# Side-chain swaps in a minibinder against a DUF7426 family protein

The target was a DUF7426 family protein from Micrococcales.

Target sequence: MTSVDFSAWATPGVDLTLGGRAYTVAPPSVARGRQITALAVRAELAIGLVHGEMPTGLAEVIEEIATEPLGVVTLGSGVYEQMVADGLPALDIDRAAYYALHYWARGKAQADWLADLMWGERPEQAGEAAPKAPRRRRSRSGRSTASASQTKTGTTPTTGSPQA

Starting binder sequence: SELFKKESVARFKKIYALYENGKAKEALEKLDVLMDEVQKRADAGDPDAKDMFFGMAHYKYKWEKAQ

Here is the predicted structure of the unmutated complex.
């Protein structure tokens, strides 16, 4: 009997650090992948670049998940429920869910960029005491952060960077 | 929320037209302002704002990379 290890060919999961905890998000199943694609199409419709209504097949896929939290769809129910059980703020879970949505729909580079945008929010006019990130430095209110300094860059500067 | 959505879509279409007409810096500056407003509504739970933010972020990424 012969077994073959396809690990090197399999789509890798995504490691997230959030709230000081590590979570490993599995790649979506085929069904979840279709749901994620449908959500990306819905987002294109929402900004008005595409005329018309959502195609009927995608509308049905969207209805399949109408009552599910986004994080169940994009992070998987196990990771989502663990984040809830760990007491993470709802906004942070939602942002992680959108990171994963972007990752699966559009790829790691764009998802990492989005994470910097969402979690590295800089107040345009706050006199950031913290140094900027490098570039993007900086901030927002209330943050005072310690870690940032950040953090470096090639990986996202947020401490909860999804990059393991 | 319905009014915010309609106004945001109209603003995004104008921004998109600025970009298509070669005014990328102006388009990105205006997009940053719009996305900040949309993000605040999305963070407050508005599902239309969440969709719009996700869609606009894609274009901001593409436009910044093209510059």
């Amino acid at each position: 009997m012969t077994s073959v290890d396809f690990s090197a060919w399999a789509t890798p999961g995504v490691d997230l650090t959030l709230g000081g905890r590590a979570y490993t998000v599995a790649p979506p199943s085929v069904a979840r992948g279709r749901q994620i694609t449908a959500l990306a199409v819905r987002a294109e419709l929402a900004i008005g670049l595409v005329h018309g209504e959502m195609p009927t097949g995608l509308a049905e896929v969207i209805e399949e998940i109408a009552t599910e939290p986004l994080g169940v769809v994009t992070l998987g129910s196990g990771v989502y429920e663990q984040m809830v059980a760990d007491g993470l703020p709802a906004l942070d879970i939602d942002r992680a869910a959108y990171y994963a949505l972007h990752y699966w729909a559009r790829g790691k580079a764009q998802a990492d960029w989005l994470a910097d945008l969402m979690w590295g929010e800089r107040p345009e006019q706050a006199g950031e005491a913290a140094p900027k990130a490098p570039r993007r430095r900086r901030s927002r209110s209330g943050r005072s952060t310690a870690s940032a300094s950040q953090t470096k860059t090639g990986t996202t500067p947020t401490t909860g960077s999804p990059q393991a | 929320s319905e009014l915010f959505k309609k106004e945001s879509v109209a603003r995004f279409k104008k921004i998109y037209a600025l970009y298509e007409n070669g005014k990328a810096k102006e388009a990105l500056e205006k997009l940053d302002v719009l996305m900040d407003e949309v993000q605040k509504r999305a963070d407050a739970g508005d599902p239309d704002a969440k969709d719009m933010f996700f869609g606009m972020a894609h274009y901001k990424y593409k436009w910044e990379k093209a510059q």

All structures and binding outcomes described here were computed by a model, and none was measured.

## Trial 1: Q to K at position 39

Swapping Q to K at position 39, in the binder's second helix, came out level in the prediction with the starting design, which remained the baseline. Q39 had only grazed target R95 and M118. Lysine packed against M118, but the binder shifted and its D43 lost a salt bridge to R95, so gains and losses may have cancelled.

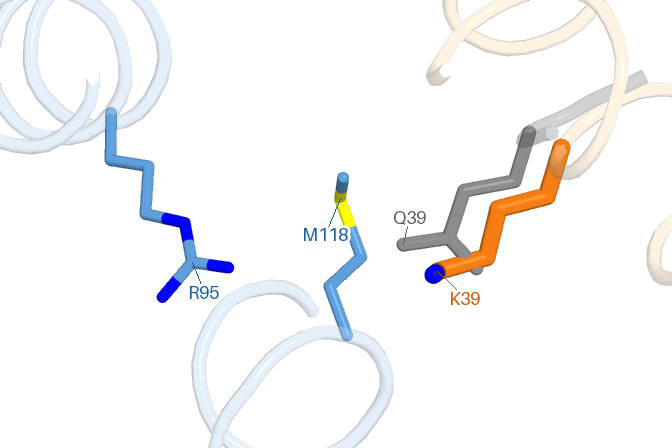
Q to K at position 39 near target R95 and M118, with the old side chain gray, the new one orange and target residues blue. Here and below, any dashes link polar atoms that lie close in one sampled model; the text follows the consensus of the predictions, so the two can differ.

## Trial 2: E to N at position 20, H to F at position 58

These two swaps came out behind in the prediction. Position 20, in the first helix, made no lasting target contact either way. In the third helix, F58 kept histidine's packing against target R106 but could not supply its hydrogen bond to Q110. That loss was a plausible cause, though neither swap was tested alone.

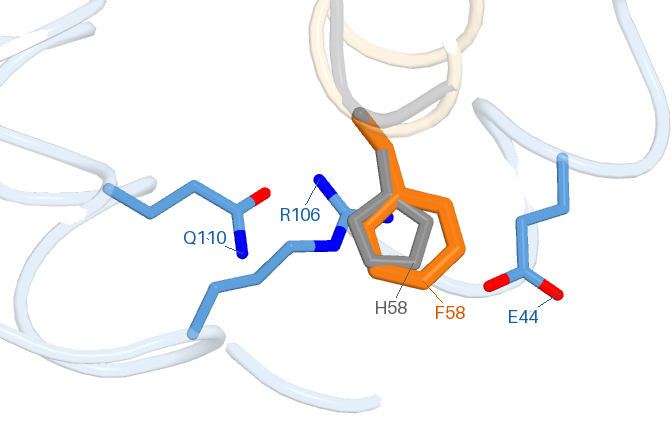
H to F at position 58, with target E44, R106 and Q110.

## Trial 3: K to Y at position 50, H to T at position 58

The prediction put this pair behind the baseline. Y50, in the third helix, still lay against target Y98 but lacked lysine's salt bridge to D94. The short T58 only brushed its neighbors, giving up the hydrogen bond to target Q110, and the binder shifted. Either swap could have been responsible.

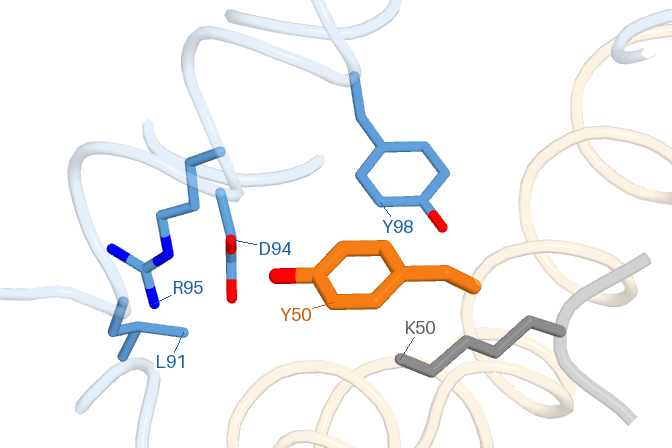
K to Y at position 50, with target L91, D94, R95 and Y98.

## Trial 4: F to K at position 54

With lysine at position 54, the design fell far behind in the prediction. F54 had nestled from the third helix against target A40, A43, Y98, L101, H102 and R106. The variant could not be placed reliably, probably because this largely nonpolar pocket, edged by an arginine, suited a positive charge poorly.

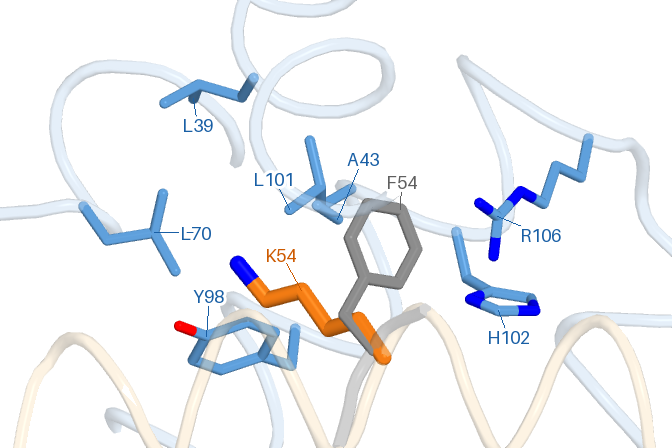
F to K at position 54, laid onto the earlier design's pose, with target A43, Y98, L101, H102 and R106.

## Trial 5: Y to D at position 61

Aspartate at position 61 came out far behind in the prediction. Tyrosine, late in the third helix, had covered target A109, Q110 and W113. The variant had no dependable binding arrangement, suggesting that a short, charged side chain could not replace a broad ring there.

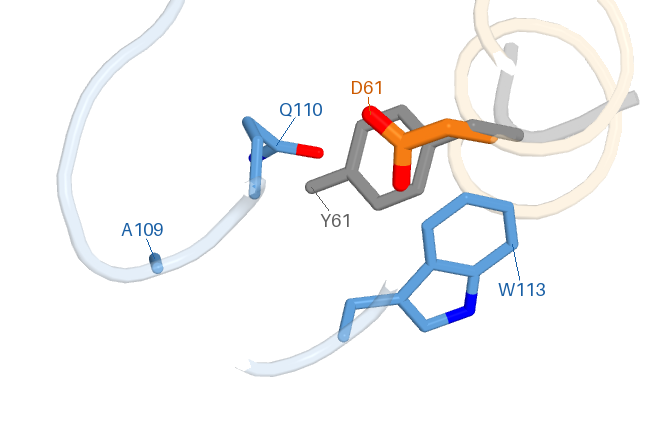
Y to D at position 61, with target A109, Q110 and W113.

## Trial 6: F to L at position 54, H to N at position 58

Together these swaps came out ahead in the prediction and became the baseline. L54 touched less of the pocket than phenylalanine had, but kept nonpolar packing against target Y98 and H102. N58 preserved the hydrogen bond to target Q110 and added one to E44, which binder Y59 released. Binder Q39 also gained a hydrogen bond to the backbone of target M118. An amide, both donor and acceptor, plausibly suited position 58, but the credit could not be divided between the swaps.

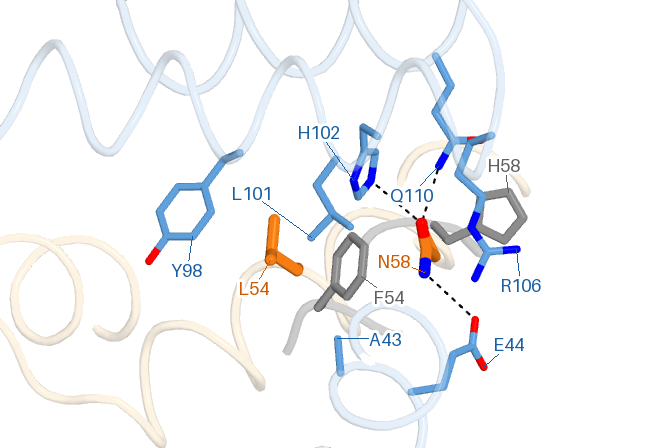
F to L at position 54 and H to N at position 58, with target E44, Y98, H102, R106 and Q110.

## Trial 7: D to N at position 43

Asparagine at position 43, in the second helix, left the design far behind in the prediction. It packed against target L91 as aspartate had, but the salt bridge to R95 disappeared, as did binder Q39's hydrogen bond. Since the two side chains are nearly the same shape, the charge was probably what mattered.

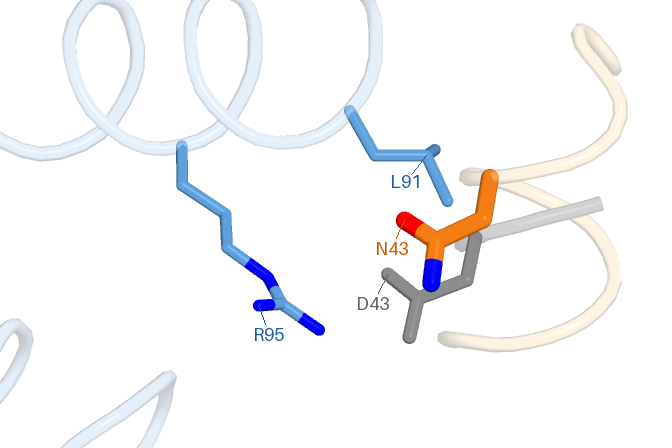
D to N at position 43, with target L91 and R95.

## Trial 8: D to Y at position 43

Tyrosine at the same position came out far behind in the prediction. It only skimmed target L91, R95 and M118, and both the salt bridge and binder Q39's hydrogen bond were lost. Extra bulk apparently did not make up for the missing charge.

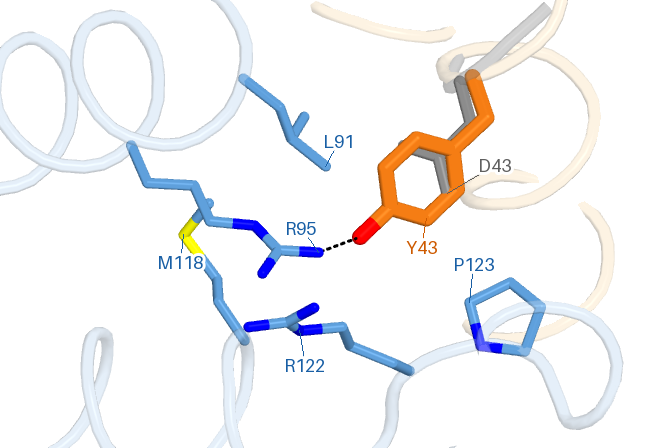
D to Y at position 43, with the old binder laid onto the new pose, near target L91, R95 and M118.

## Trial 9: G to F at position 55

The prediction placed phenylalanine at position 55 far behind the baseline. G55, in the third helix, had lightly touched target A43, E44 and I47, and the variant could not be positioned with confidence. Glycine probably let the helix approach closely where a ring had no room.

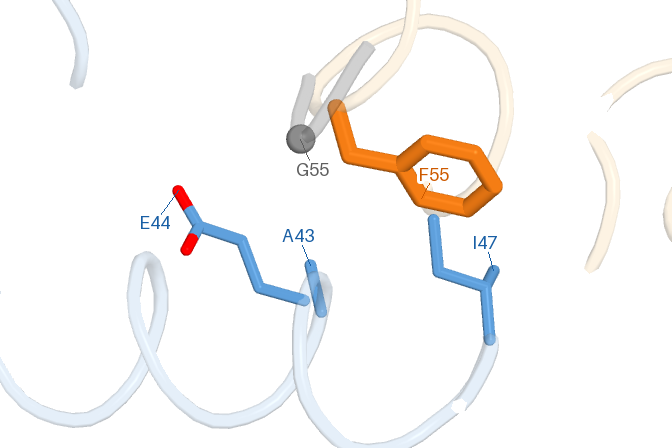
G to F at position 55, with target A43, E44 and I47.

## Trial 10: N to A at position 58, Y to I at position 61

This combination finished far behind in the prediction. Alanine could not form N58's hydrogen bonds to target E44 and Q110, and branched isoleucine lacked the flat face that Y61 had laid against Q110 and W113. No trustworthy complex emerged, and either loss might have been the reason.

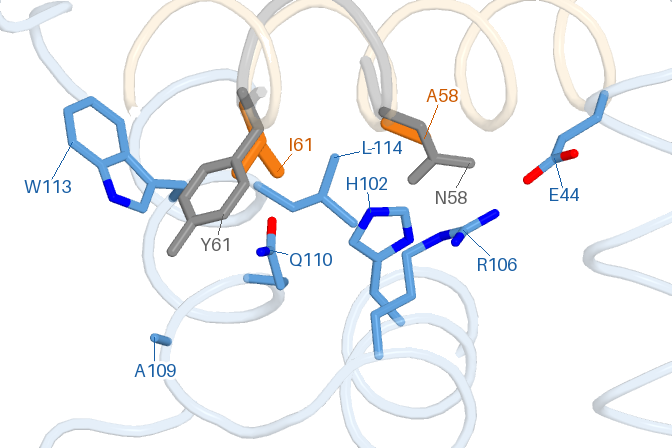
N to A at position 58 and Y to I at position 61, with target E44, Q110 and W113.

## Trial 11: D to N at position 36, D to P at position 43

These second-helix swaps came out behind in the prediction. Position 36 had no steady target contact before or after. P43 lost both the packing against target L91 and the salt bridge to R95, while binder Q39 and E64 lost hydrogen bonds. Proline may also have disturbed the helix. The contacts did not explain why the setback was smaller than with asparagine or tyrosine at position 43.

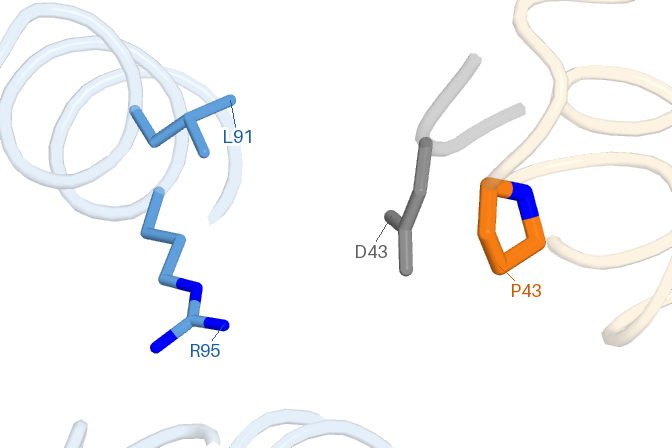
D to P at position 43, with target L91 and R95.

## Trial 12: K to I at position 60

Isoleucine at position 60, in the third helix, fell behind in the prediction. Lysine had rested against target W113, whereas I60 made only glancing contact with W113 and L117. Binder A57 and E64 also lost their hold on W113. Lysine's long, flexible chain seemed to fit the tryptophan better than a branched one did.

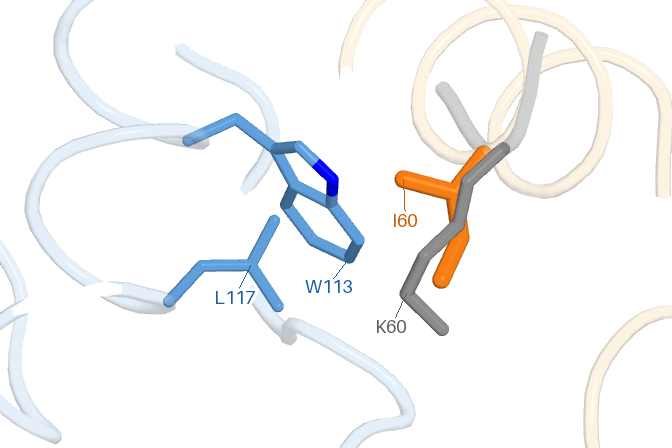
K to I at position 60, with target W113 and L117.

## Trial 13: D to E at position 36

Glutamate at position 36 came out about even in the prediction and was not kept. Neither acid engaged the target steadily, so a longer side chain with the same charge had little to alter.

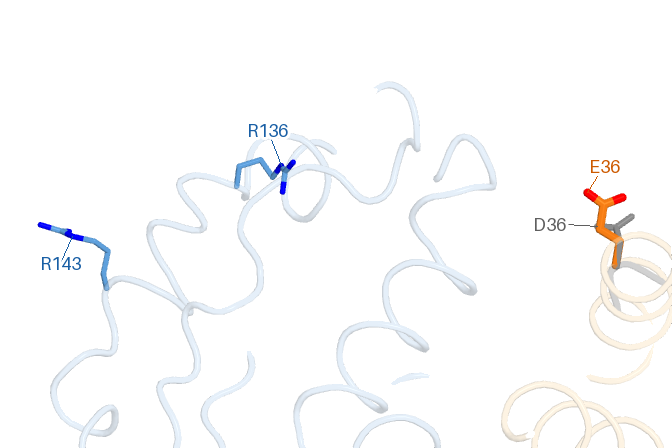
D to E at position 36, with target R136 and R143.

## Trial 14: Y to A at position 16, Q to R at position 39

In the prediction, this pair landed behind the baseline. A16, in the first helix, still touched target L49, though with a much smaller side chain. R39 gave up glutamine's hydrogen bond to target M118 and brought a positive charge close to R95. Repulsion may have contributed, but lysine had been tolerated here in the starting design, and the swap at position 16 could also have mattered.

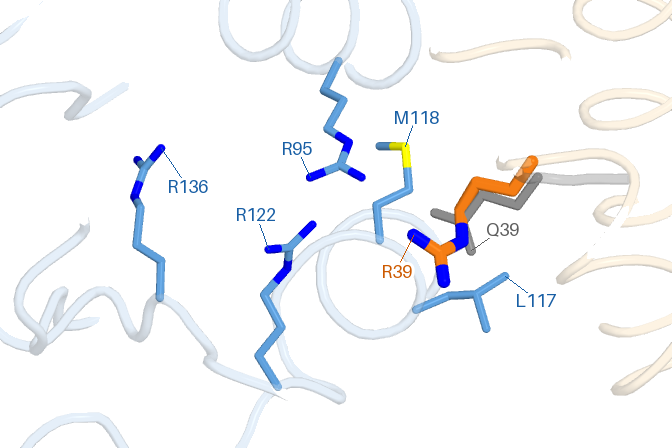
Q to R at position 39, with target R95, L117 and M118.

## Trial 15: K to N at position 40, Y to R at position 61

The two swaps came out far behind in the prediction. Position 40, in the second helix, stayed without a stable target contact. R61 packed against target Q110 and W113 and even added a hydrogen bond to Q110, but binder N58 lost its bond to E44. The new bond may have been a poor trade for an aromatic ring, although the pairing left the cause uncertain.

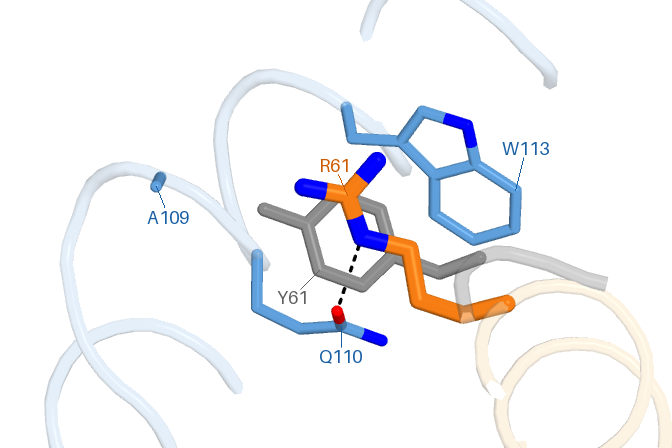
Y to R at position 61, with target A109, Q110 and W113.

## Trial 16: K to A at position 50

Alanine at position 50 came out ahead in the prediction and joined the baseline. It kept the contact with target Y98, yet the salt bridge to D94 vanished, along with binder Q39's hydrogen bond. The contacts did not explain the gain, though alanine's small size and preference for helices may have helped. In hindsight, the lost salt bridge was an unlikely explanation for trial 3.

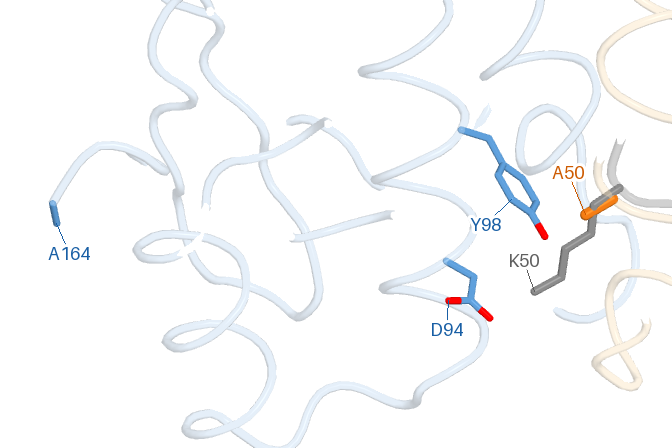
K to A at position 50, with target D94 and Y98.

## Trial 17: Q to F at position 39

Phenylalanine at position 39 moved the design ahead in the prediction and was carried forward. Glutamine had by then only grazed target R95 and M118, whereas F39 packed against both and against Y98. Binder L54 also gained a backbone hydrogen bond to target H102. A neutral ring probably filled this patch better than glutamine, lysine or arginine, without placing a like charge beside R95.

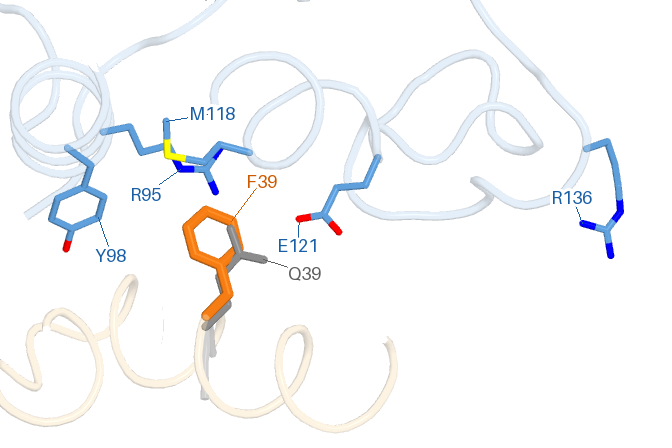
Q to F at position 39, with target R95, Y98 and M118.

## Trial 18: Y to F at position 61

Phenylalanine at position 61 was roughly tied with the baseline in the prediction and was not adopted. It covered target A109, Q110 and W113 just as tyrosine had, suggesting that the ring mattered and the hydroxyl was dispensable.

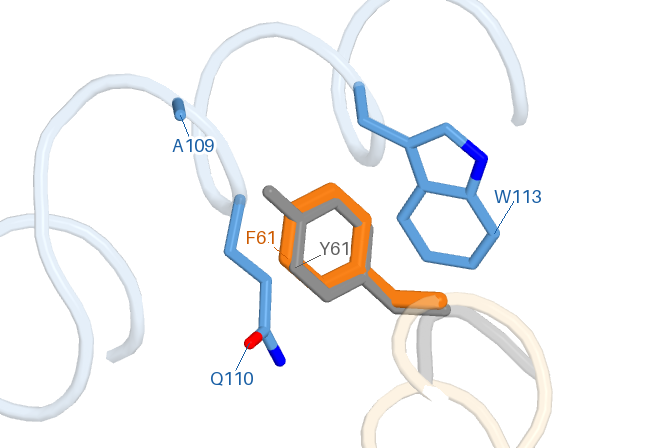
Y to F at position 61, with target A109, Q110 and W113.

## The resulting design

The best design came from trial 17 and combined Q to F at position 39, K to A at position 50, F to L at position 54 and H to N at position 58. It came out far ahead of the start in the prediction, with a confidently modelled interface.

Final binder sequence: SELFKKESVARFKKIYALYENGKAKEALEKLDVLMDEVFKRADAGDPDAADMFLGMANYKYKWEKAQ

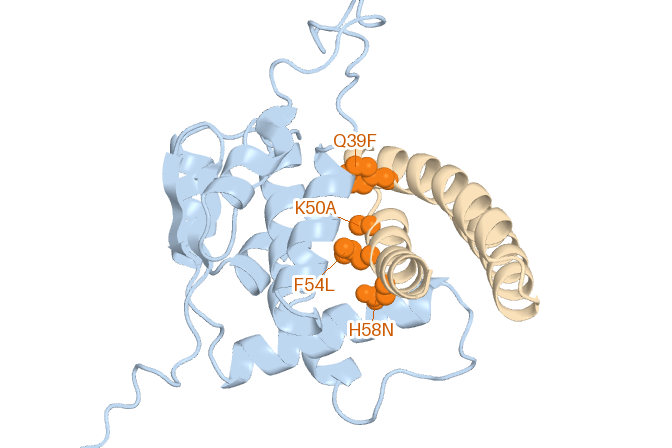
The whole final complex, with the target pale blue, the binder pale orange and side chains that differ from the start as orange spheres.

## What this target wants from a binder

The binder's third helix carried most of the modelled interface. The predictions favored a nonpolar side chain at position 54 against target Y98 and H102, glycine over a bulky ring at 55, and alanine at 50. Around target W113, they favored an aromatic ring at 61 and lysine over isoleucine at 60. Position 58 appeared to need a hydrogen-bonding side chain that reached target Q110; the final N58 bonded to Q110 and R106. It was, however, only ever changed alongside another position.

In the second helix, the predictions favored aspartate at 43, paired with target R95, and phenylalanine at 39 against R95, Y98 and M118. Binder V9, F12, Y16, M56 and Y59 covered the target's nonpolar I47 and L49 patch, and D51 paired with R42, although none was tested alone.

The swaps that the predictions most clearly disfavored were those that removed the charge at binder position 43, put lysine at 54, added bulk at 55 or gave up the ring at 61.